The target was a nucleoid-associated protein of the YbaB/EbfC family, from unclassified Bacteroidota.

Target sequence: MFNNLLGNLGKAQEKMKEIKDRLETIEVTGEVENVKVIANGNKVIKNIIINDAMMSASQKEELEELLVVAINRSLKNAENVYDAEMKSMAKELMPSMPGMF

Starting nanobody, numbered sequentially along the chain: EVQLVESGGGLVQPGGSLRLSCAASGRTDDISAMAWFRQAPGQEREFVAGINLPLGYILYADSVRGRFTNSRDNSKNTLYLQMNSLRAEDTAVYYCAAQVNSPDTRIEDRDRWGYWGQGTLVTVSS

The two are predicted to dock like this:
Amino acid sequence: MFNNLLGNLGKAQEKMKEIKDRLETIEVTGEVENVKVIANGNKVIKNIIINDAMMSASQKEELEELLVVAINRSLKNAENVYDAEMKSMAKELMPSMPGMF
Amino acid sequence: EVQLVESGGGLVQPGGSLRLSCAASGRTDDISAMAWFRQAPGQEREFVAGINLPLGYILYADSVRGRFTNSRDNSKNTLYLQMNSLRAEDTAVYYCAAQVNSPDTRIEDRDRWGYWGQGTLVTVSS
Repeated sequence: MFNNLLGNLGKAQEKMKEIKDRLETIEVTGEVENVKVIANGNKVIKNIIINDAMMSASQKEELEELLVVAINRSLKNAENVYDAEMKSMAKELMPSMPGMF
Repeated sequence: EVQLVESGGGLVQPGGSLRLSCAASGRTDDISAMAWFRQAPGQEREFVAGINLPLGYILYADSVRGRFTNSRDNSKNTLYLQMNSLRAEDTAVYYCAAQVNSPDTRIEDRDRWGYWGQGTLVTVSS
């Protein structure tokens, strides 16, 4: 039975890569009224969808306010998913690397 | 207990679109995740797309990413799958599935789902 620091660091690096690859494929959204923002689990905005009804000059300030809300909701949801994945990884690695997580 | 009823399957030409619906009923407050799986003849059932409700995320299988959109109507407990740019290899029976109570972070694993619909057939053919 082998328990060495270099082997445990290699397992953590492999697991981190797997989690980041999975987070790349995970989609979260932030939505308010006629605005929807799509991000992935690595906190990258992928798409913004605005209903055509909001595309007039008279609605510029309202649209900007709704975008702030939708973007922050999408990023909060991405953070929650990221944190859940990191917590899951720490639990799987804890017996092998106590005190590192 | 949760009951799931799929609808929206049919015959469509390559490049076409279909929208599948999955209506959930019964003890729907306990649902923690919903997903679409599919099974082509001679193949194992495979994950297509799913939603984790507590964490608020959607996961897509690589084969459908960019072509399919998974969404949920919170007020009606209905899961939708908008399928665009359909290909012959998308032909399958599509199943809706649900998890109740504490959701598993790995929603793509078919062995973790306790509730299944009867399935709806999607055929992509000229």

Every structure and binding outcome here is a computed prediction, and nothing was measured.

## Design 1

Gly56Pro/Ile58Leu/Arg106Tyr/Gly114Asp changed four nanobody residues. Gly56 grazed the target's Glu27 and Val28, Ile58 made a backbone hydrogen bond with Glu27, Arg106 sat near the target's like-charged Lys15, and Gly114 had no steady contact.

The combination was predicted to be beneficial and became the parent sequence. Tyr106 packed against the target's Arg22 and hydrogen-bonded to Glu85, Leu58 kept the backbone bond and added packing on Glu27, and Pro56 brushed Val28, Asn77 and Val81. Relieving charge repulsion may have helped, though no single mutation can take the credit.

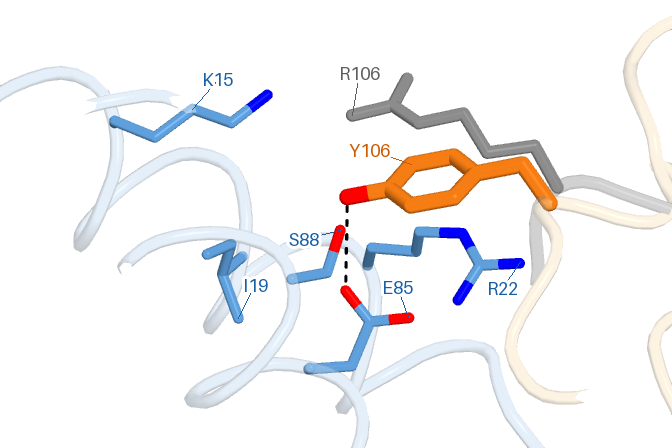
Arg106Tyr near target Lys15, Arg22 and Glu85, with the old side chain gray, the new one orange and target residues blue. The close-ups each come from a single predicted structure, whose polar contacts are dashed; the text goes by what most predictions agree on, which may be fewer bonds.

## Design 2

Leu55Ile/Pro56Ala/Leu58Val/Glu108Gln altered three CDR2 residues, which touched the target's Val81, Ala84 and Glu27, along with CDR3's salt bridge to target Arg22.

Together they were predicted to be strongly deleterious. No reliable complex emerged, so lost charge pairing and altered packing are both only possible causes.

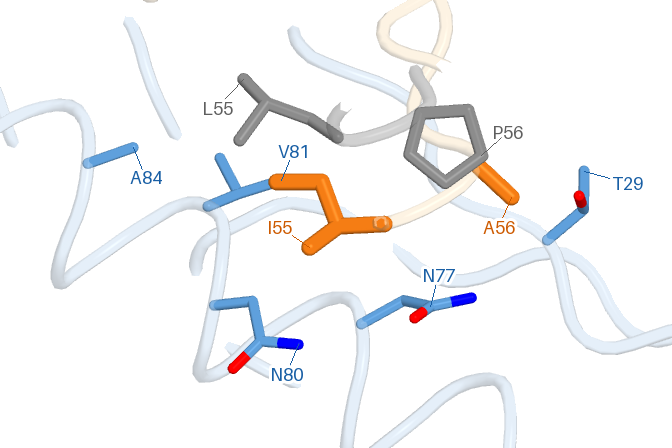
Leu55Ile and Pro56Ala near target Asn77, Val81 and Ala84.

## Design 3

In Pro56Ala/Leu59Phe/Asp104Thr/Tyr106Leu, the lightly touching proline was replaced, as was Leu59, which lay against the target's Thr25 and Ile26. Tyr106 had met target Arg22 and Glu85, while Asp104 had no lasting contact.

The prediction was strongly deleterious, with no convincing binding pose from which to identify a culprit.

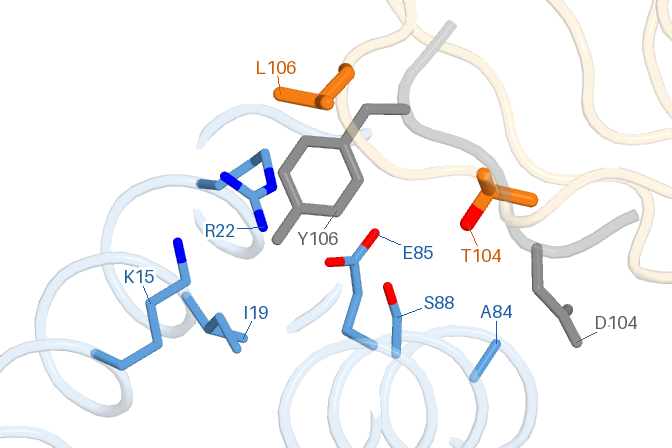
Tyr106Leu and Asp104Thr near target Arg22, Ala84 and Glu85.

## Design 4

Pro56Tyr changed only the CDR2 residue that skimmed the target's Val28, Asn77 and Val81.

This alone was predicted to be strongly deleterious, and the nanobody could not be placed with confidence. Tyrosine may be too bulky here, or the loop may need proline's constrained backbone.

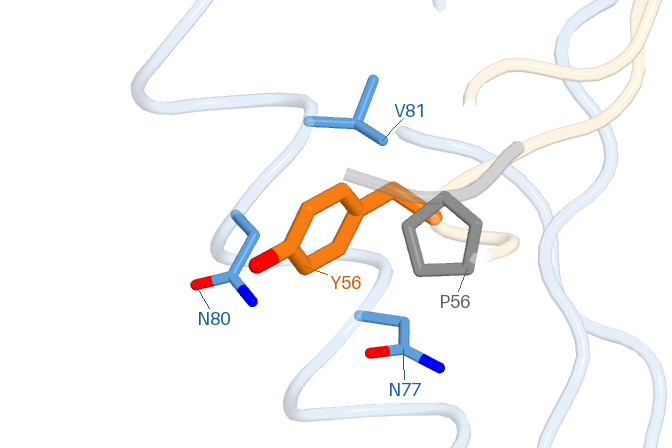
Pro56Tyr beside target Asn77, Asn80 and Val81.

## Design 5

Leu55Lys/Pro56Phe/Leu58Phe/Leu59Glu rewrote much of CDR2, whose leucines rested on the target's Val81 and Ala84, Glu27, and Thr25 and Ile26, with the proline touching lightly.

The set was predicted to be strongly deleterious and gave no dependable pose. Charges facing nonpolar surface could be responsible, as could another aromatic ring at position 56.

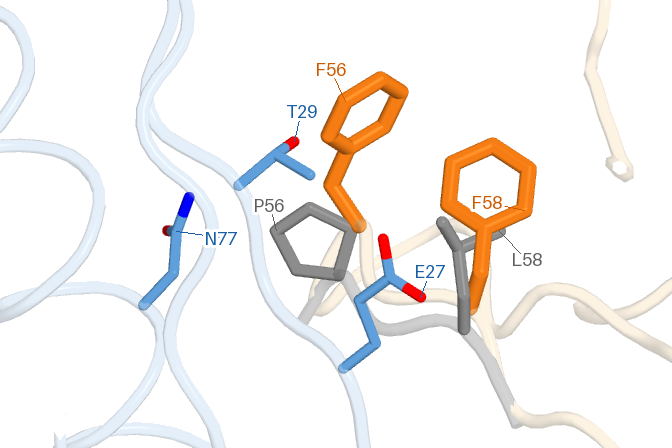
Leu58Phe and Pro56Phe, overlaid on the parent's pose, near target Glu27, Thr29 and Asn77.

## Design 6

Trp113Tyr shrank an aromatic CDR3 residue that had no steady contact with the target.

Predicted to be beneficial, it joined the parent sequence. Tyr113 made no steady contact either, so the interface does not explain the gain.

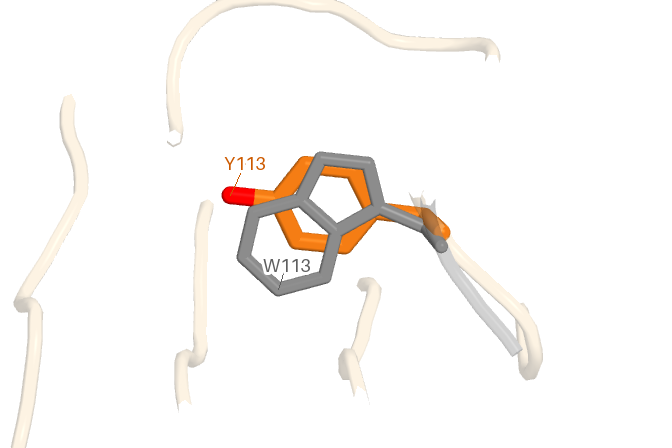
Trp113Tyr, with no target residue close enough to draw.

## Design 7

Tyr106His swapped the CDR3 ring that packed on the target's Arg22.

The mutation was predicted to be neutral, and the parent kept its tyrosine. Histidine packed on the same arginine, suggesting that either flat ring can serve.

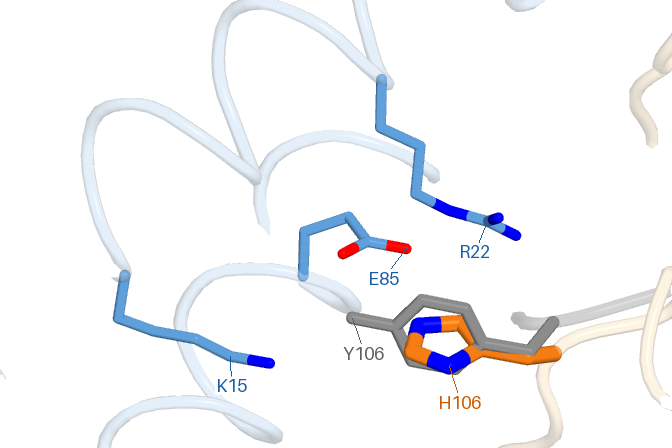
Tyr106His near target Lys15, Arg22 and Glu85.

## Design 8

Leu58Ile/Leu59Arg/Thr105Trp/Tyr106Gln replaced the leucines lying along target residues Thr25 to Glu27 and the tyrosine against target Arg22. Thr105 had no steady contact in this parent.

These mutations were predicted to be strongly deleterious, leaving no credible pose. An arginine facing the target's Ile26 and a bulky tryptophan in CDR3 are plausible problems, but neither was tested alone.

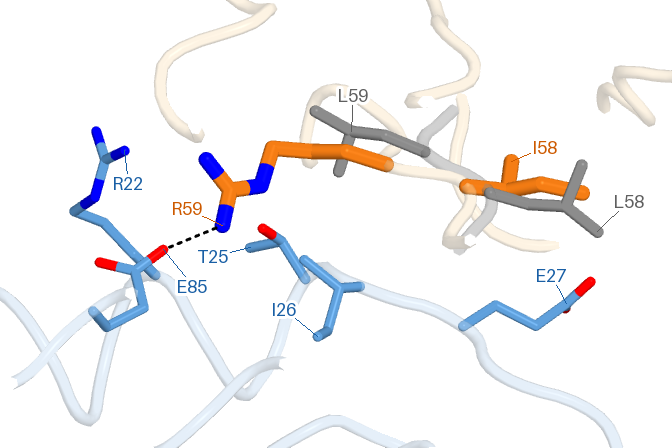
Leu59Arg and Leu58Ile near target Thr25, Ile26 and Glu27.

## Design 9

Leu55Met/Pro56Arg/Thr105Ser/Ile107Trp spanned two loops. Leu55 packed on the target's Asn80, Val81 and Ala84, with Pro56 touching lightly nearby. Ile107 grazed target Arg22, and Thr105 had no consistent partner.

The outcome was predicted to be strongly deleterious, and the binding pose was uncertain. This fits a poor tolerance for large residues at position 56, without proving it.

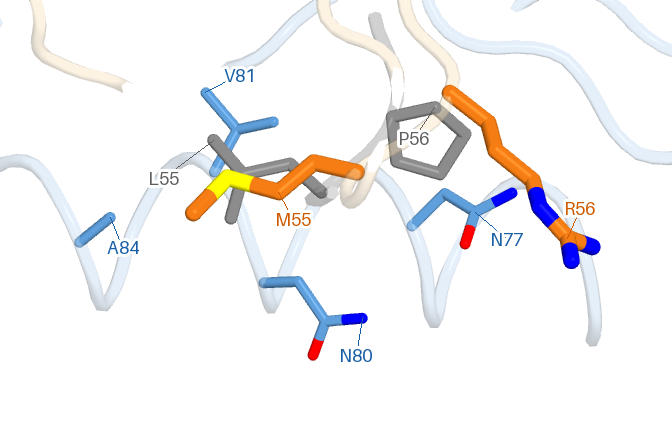
Leu55Met and Pro56Arg, overlaid on the parent's pose, near target Asn77, Asn80, Val81 and Ala84.

## Design 10

Ser32Glu/Pro54Val/Tyr57Phe changed two residues without steady contacts, plus Tyr57, which hydrogen-bonded to the target's Arg22 and packed on Ile26 and Val81.

The trio was predicted to be beneficial and was carried forward. Phe57 kept the packing without the hydrogen bond, while Glu32 and Val54 stayed off the target. The nanobody's Leu55 gained a backbone hydrogen bond to target Asn80. The tyrosine hydroxyl thus seemed dispensable, though the gain could have come from any of the three.

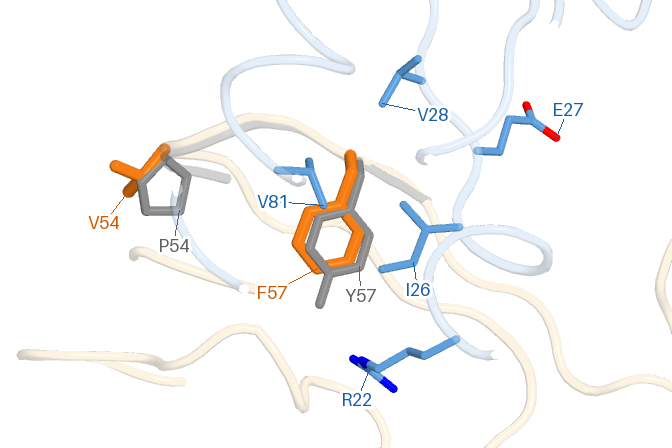
Tyr57Phe and Pro54Val near target Arg22, Ile26 and Val81.

## Design 11

Leu58Phe/Thr105Asp/Glu108Tyr altered three hydrogen-bonding positions. Leu58 paired with the target's Glu27 backbone, Thr105 now bonded to target Arg22 and Glu85, and Glu108 formed the salt bridge with Arg22.

The design was predicted to be strongly deleterious, with no trustworthy pose. It removed the salt bridge and may also have set Asp105 against the like-charged target Glu85.

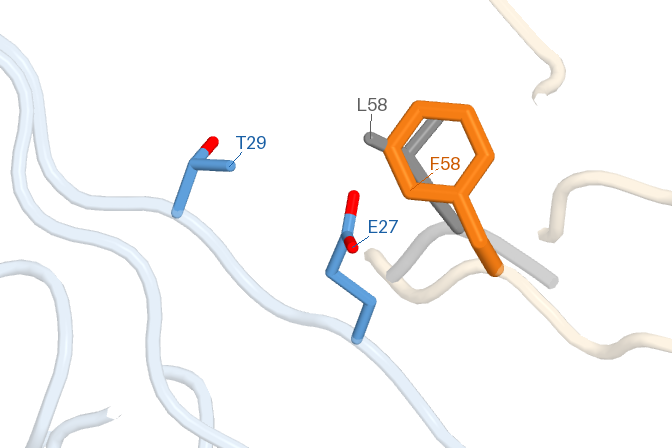
Leu58Phe beside target Glu27 and Thr29.

## Design 12

Glu108Ala removed just the carboxylate that paired with the target's Arg22.

This was predicted to be deleterious. Ala108 made no steady contact, and the nanobody's Thr105 lost its backbone hydrogen bond to Arg22. A new bond from Tyr106 to that arginine apparently could not compensate for the missing charge pair.

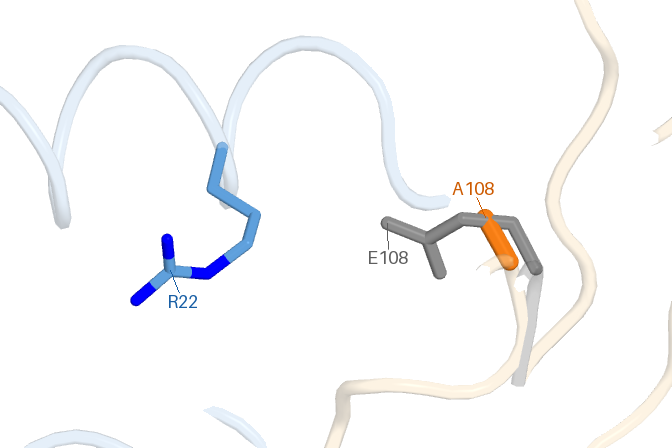
Glu108Ala near target Arg22.

## Design 13

Pro56Gly restored the starting residue where proline now packed on the target's Asn77.

The reversion was predicted to be deleterious. Glycine only brushed target Glu27 and Val28, and the neighboring Leu55 lost its hydrogen bond to target Asn80 and its packing on Asn80 and Val81. Proline probably holds the loop in a shape that presents Leu55 to the helix.

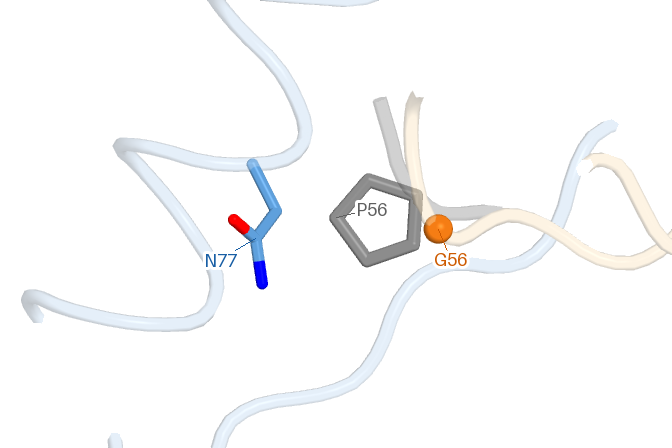
Pro56Gly beside target Asn77.

## Design 14

Asp30Glu lengthened an acidic CDR1 side chain that had no steady target contact.

The change was predicted to be beneficial and entered the parent sequence. Glu30 also stayed out of contact, leaving the improvement unexplained.

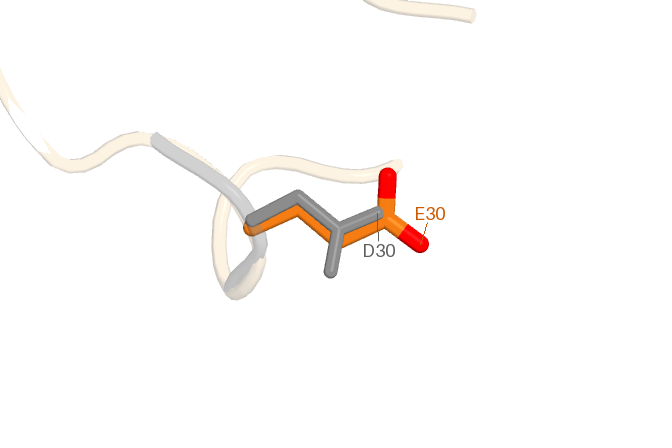
Asp30Glu, with no target residue within drawing range.

## Design 15

Glu108Tyr put an aromatic ring in place of the salt-bridge partner of the target's Arg22.

On its own, it was predicted to be strongly deleterious. Tyr108 made only glancing contact with the arginine. As with alanine, the charge pair was gone, and the ring's bulk may have added to the cost.

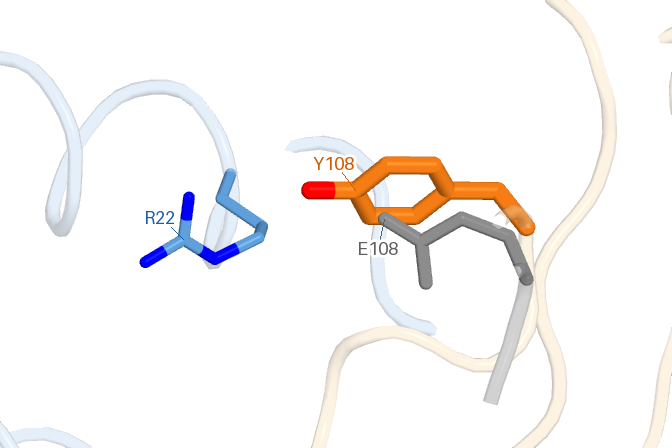
Glu108Tyr near target Arg22.

## Design 16

Pro56Thr exchanged the proline resting on the target's Asn77 for a residue of similar size.

Threonine was predicted to be deleterious. It still packed on Asn77, but the nanobody's Leu55 lost its bond to target Asn80 and its packing on Val81, and framework Arg65 left target Thr25. Alongside glycine and tyrosine, this suggests that proline's backbone constraint matters beyond its direct contact.

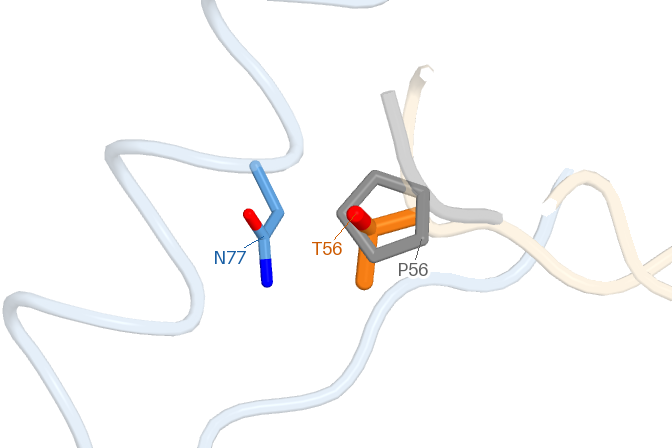
Pro56Thr beside target Asn77.

## Design 17

Phe57Asn placed a small polar side chain where the ring packed on the target's Ile26 and Val81.

The substitution was predicted to be strongly deleterious, and no well-defined complex formed. Asparagine probably cannot cover this hydrophobic patch as phenylalanine and tyrosine did.

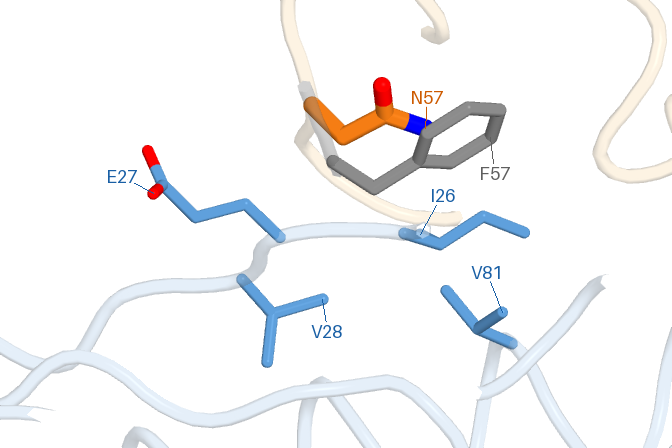
Phe57Asn near target Ile26, Val28 and Val81.

## Design 18

Leu55Arg/Phe57Gly/Leu59Phe/Ile107Lys replaced three CDR2 residues that together covered the target's Thr25, Ile26, Asn80 and Val81, plus Ile107 at the edge of target Arg22.

The four were predicted to be strongly deleterious, with no reliable pose. Losing the ring at position 57 may have been enough, and a lysine near the target's arginine could add repulsion.

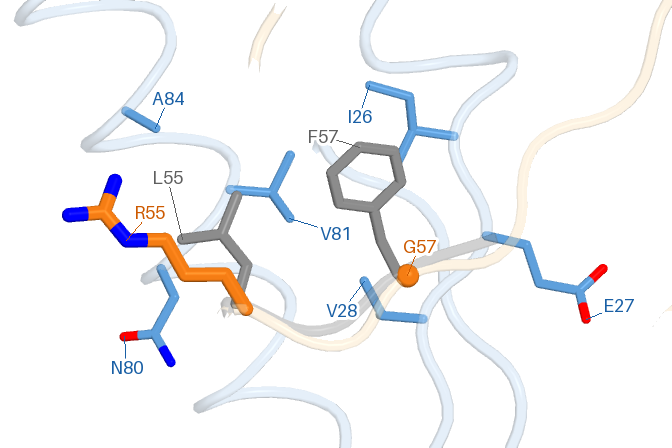
Leu55Arg and Phe57Gly, overlaid on the parent's pose, near target Ile26, Asn80 and Val81.

## Design 19

Leu55Tyr/Phe57Trp/Leu58Val/Tyr106Phe changed residues that packed, respectively, on the target's Asn80 and Val81, Ile26 and Val81, Glu27, and Arg22.

Although largely hydrophobic, the set was predicted to be strongly deleterious and could not be confidently positioned. Two enlarged side chains may have crowded the surface around target Val81.

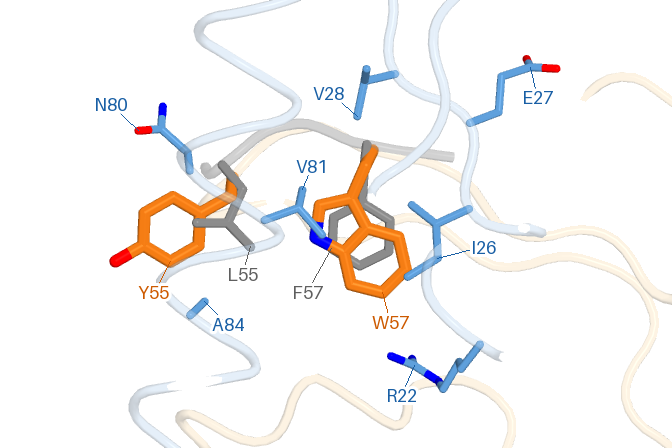
Phe57Trp and Leu55Tyr near target Ile26, Asn80, Val81 and Ala84.

## What the predictions favor

The best sequence was design 14, which also carried the mutations of designs 1, 6 and 10. It was predicted to be far better than the start, with moderate confidence in its interface.

Final nanobody: EVQLVESGGGLVQPGGSLRLSCAASGRTDEIEAMAWFRQAPGQEREFVAGINLVLPFLLYADSVRGRFTNSRDNSKNTLYLQMNSLRAEDTAVYYCAAQVNSPDTYIEDRDRYDYWGQGTLVTVSS

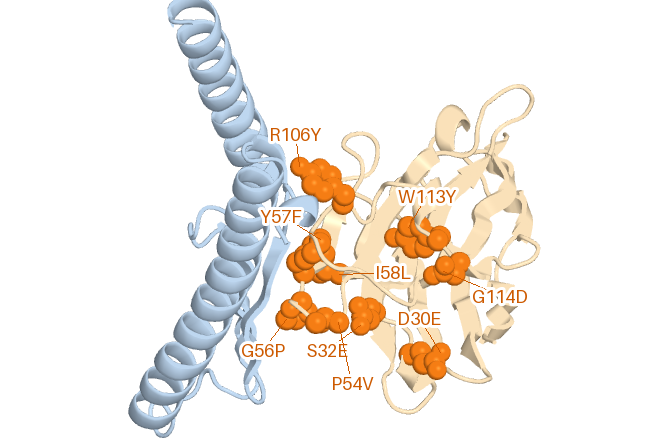
The final complex, with the target pale blue, the nanobody pale orange and side chains that differ from the start as orange spheres.

The predictions favor a compact, hydrophobic CDR2. Phe57 covered the target's Ile26 and Val81, while Pro56 appeared to set Leu55 against target Asn80 and Val81. Leu58 paired with the target's strand at Glu27, and Leu59 lay on target Thr25 and Ile26, with framework Arg65 also touching Thr25. The leucines were only changed in combinations, so their individual requirements are less certain.

In CDR3, the predictions favor surrounding the target's Arg22 with a glutamate at 108 for the salt bridge and a flat ring, tyrosine or histidine, at 106. Thr105 added hydrogen bonds to target Arg22 and Glu85.

They disfavor replacing the binder's Pro56, putting a small polar residue at 57 and removing the charge at 108. More tentatively, they also argue against a positive charge at 106, near the target's Lys15, and against extra bulk or charge at the CDR2 contact positions.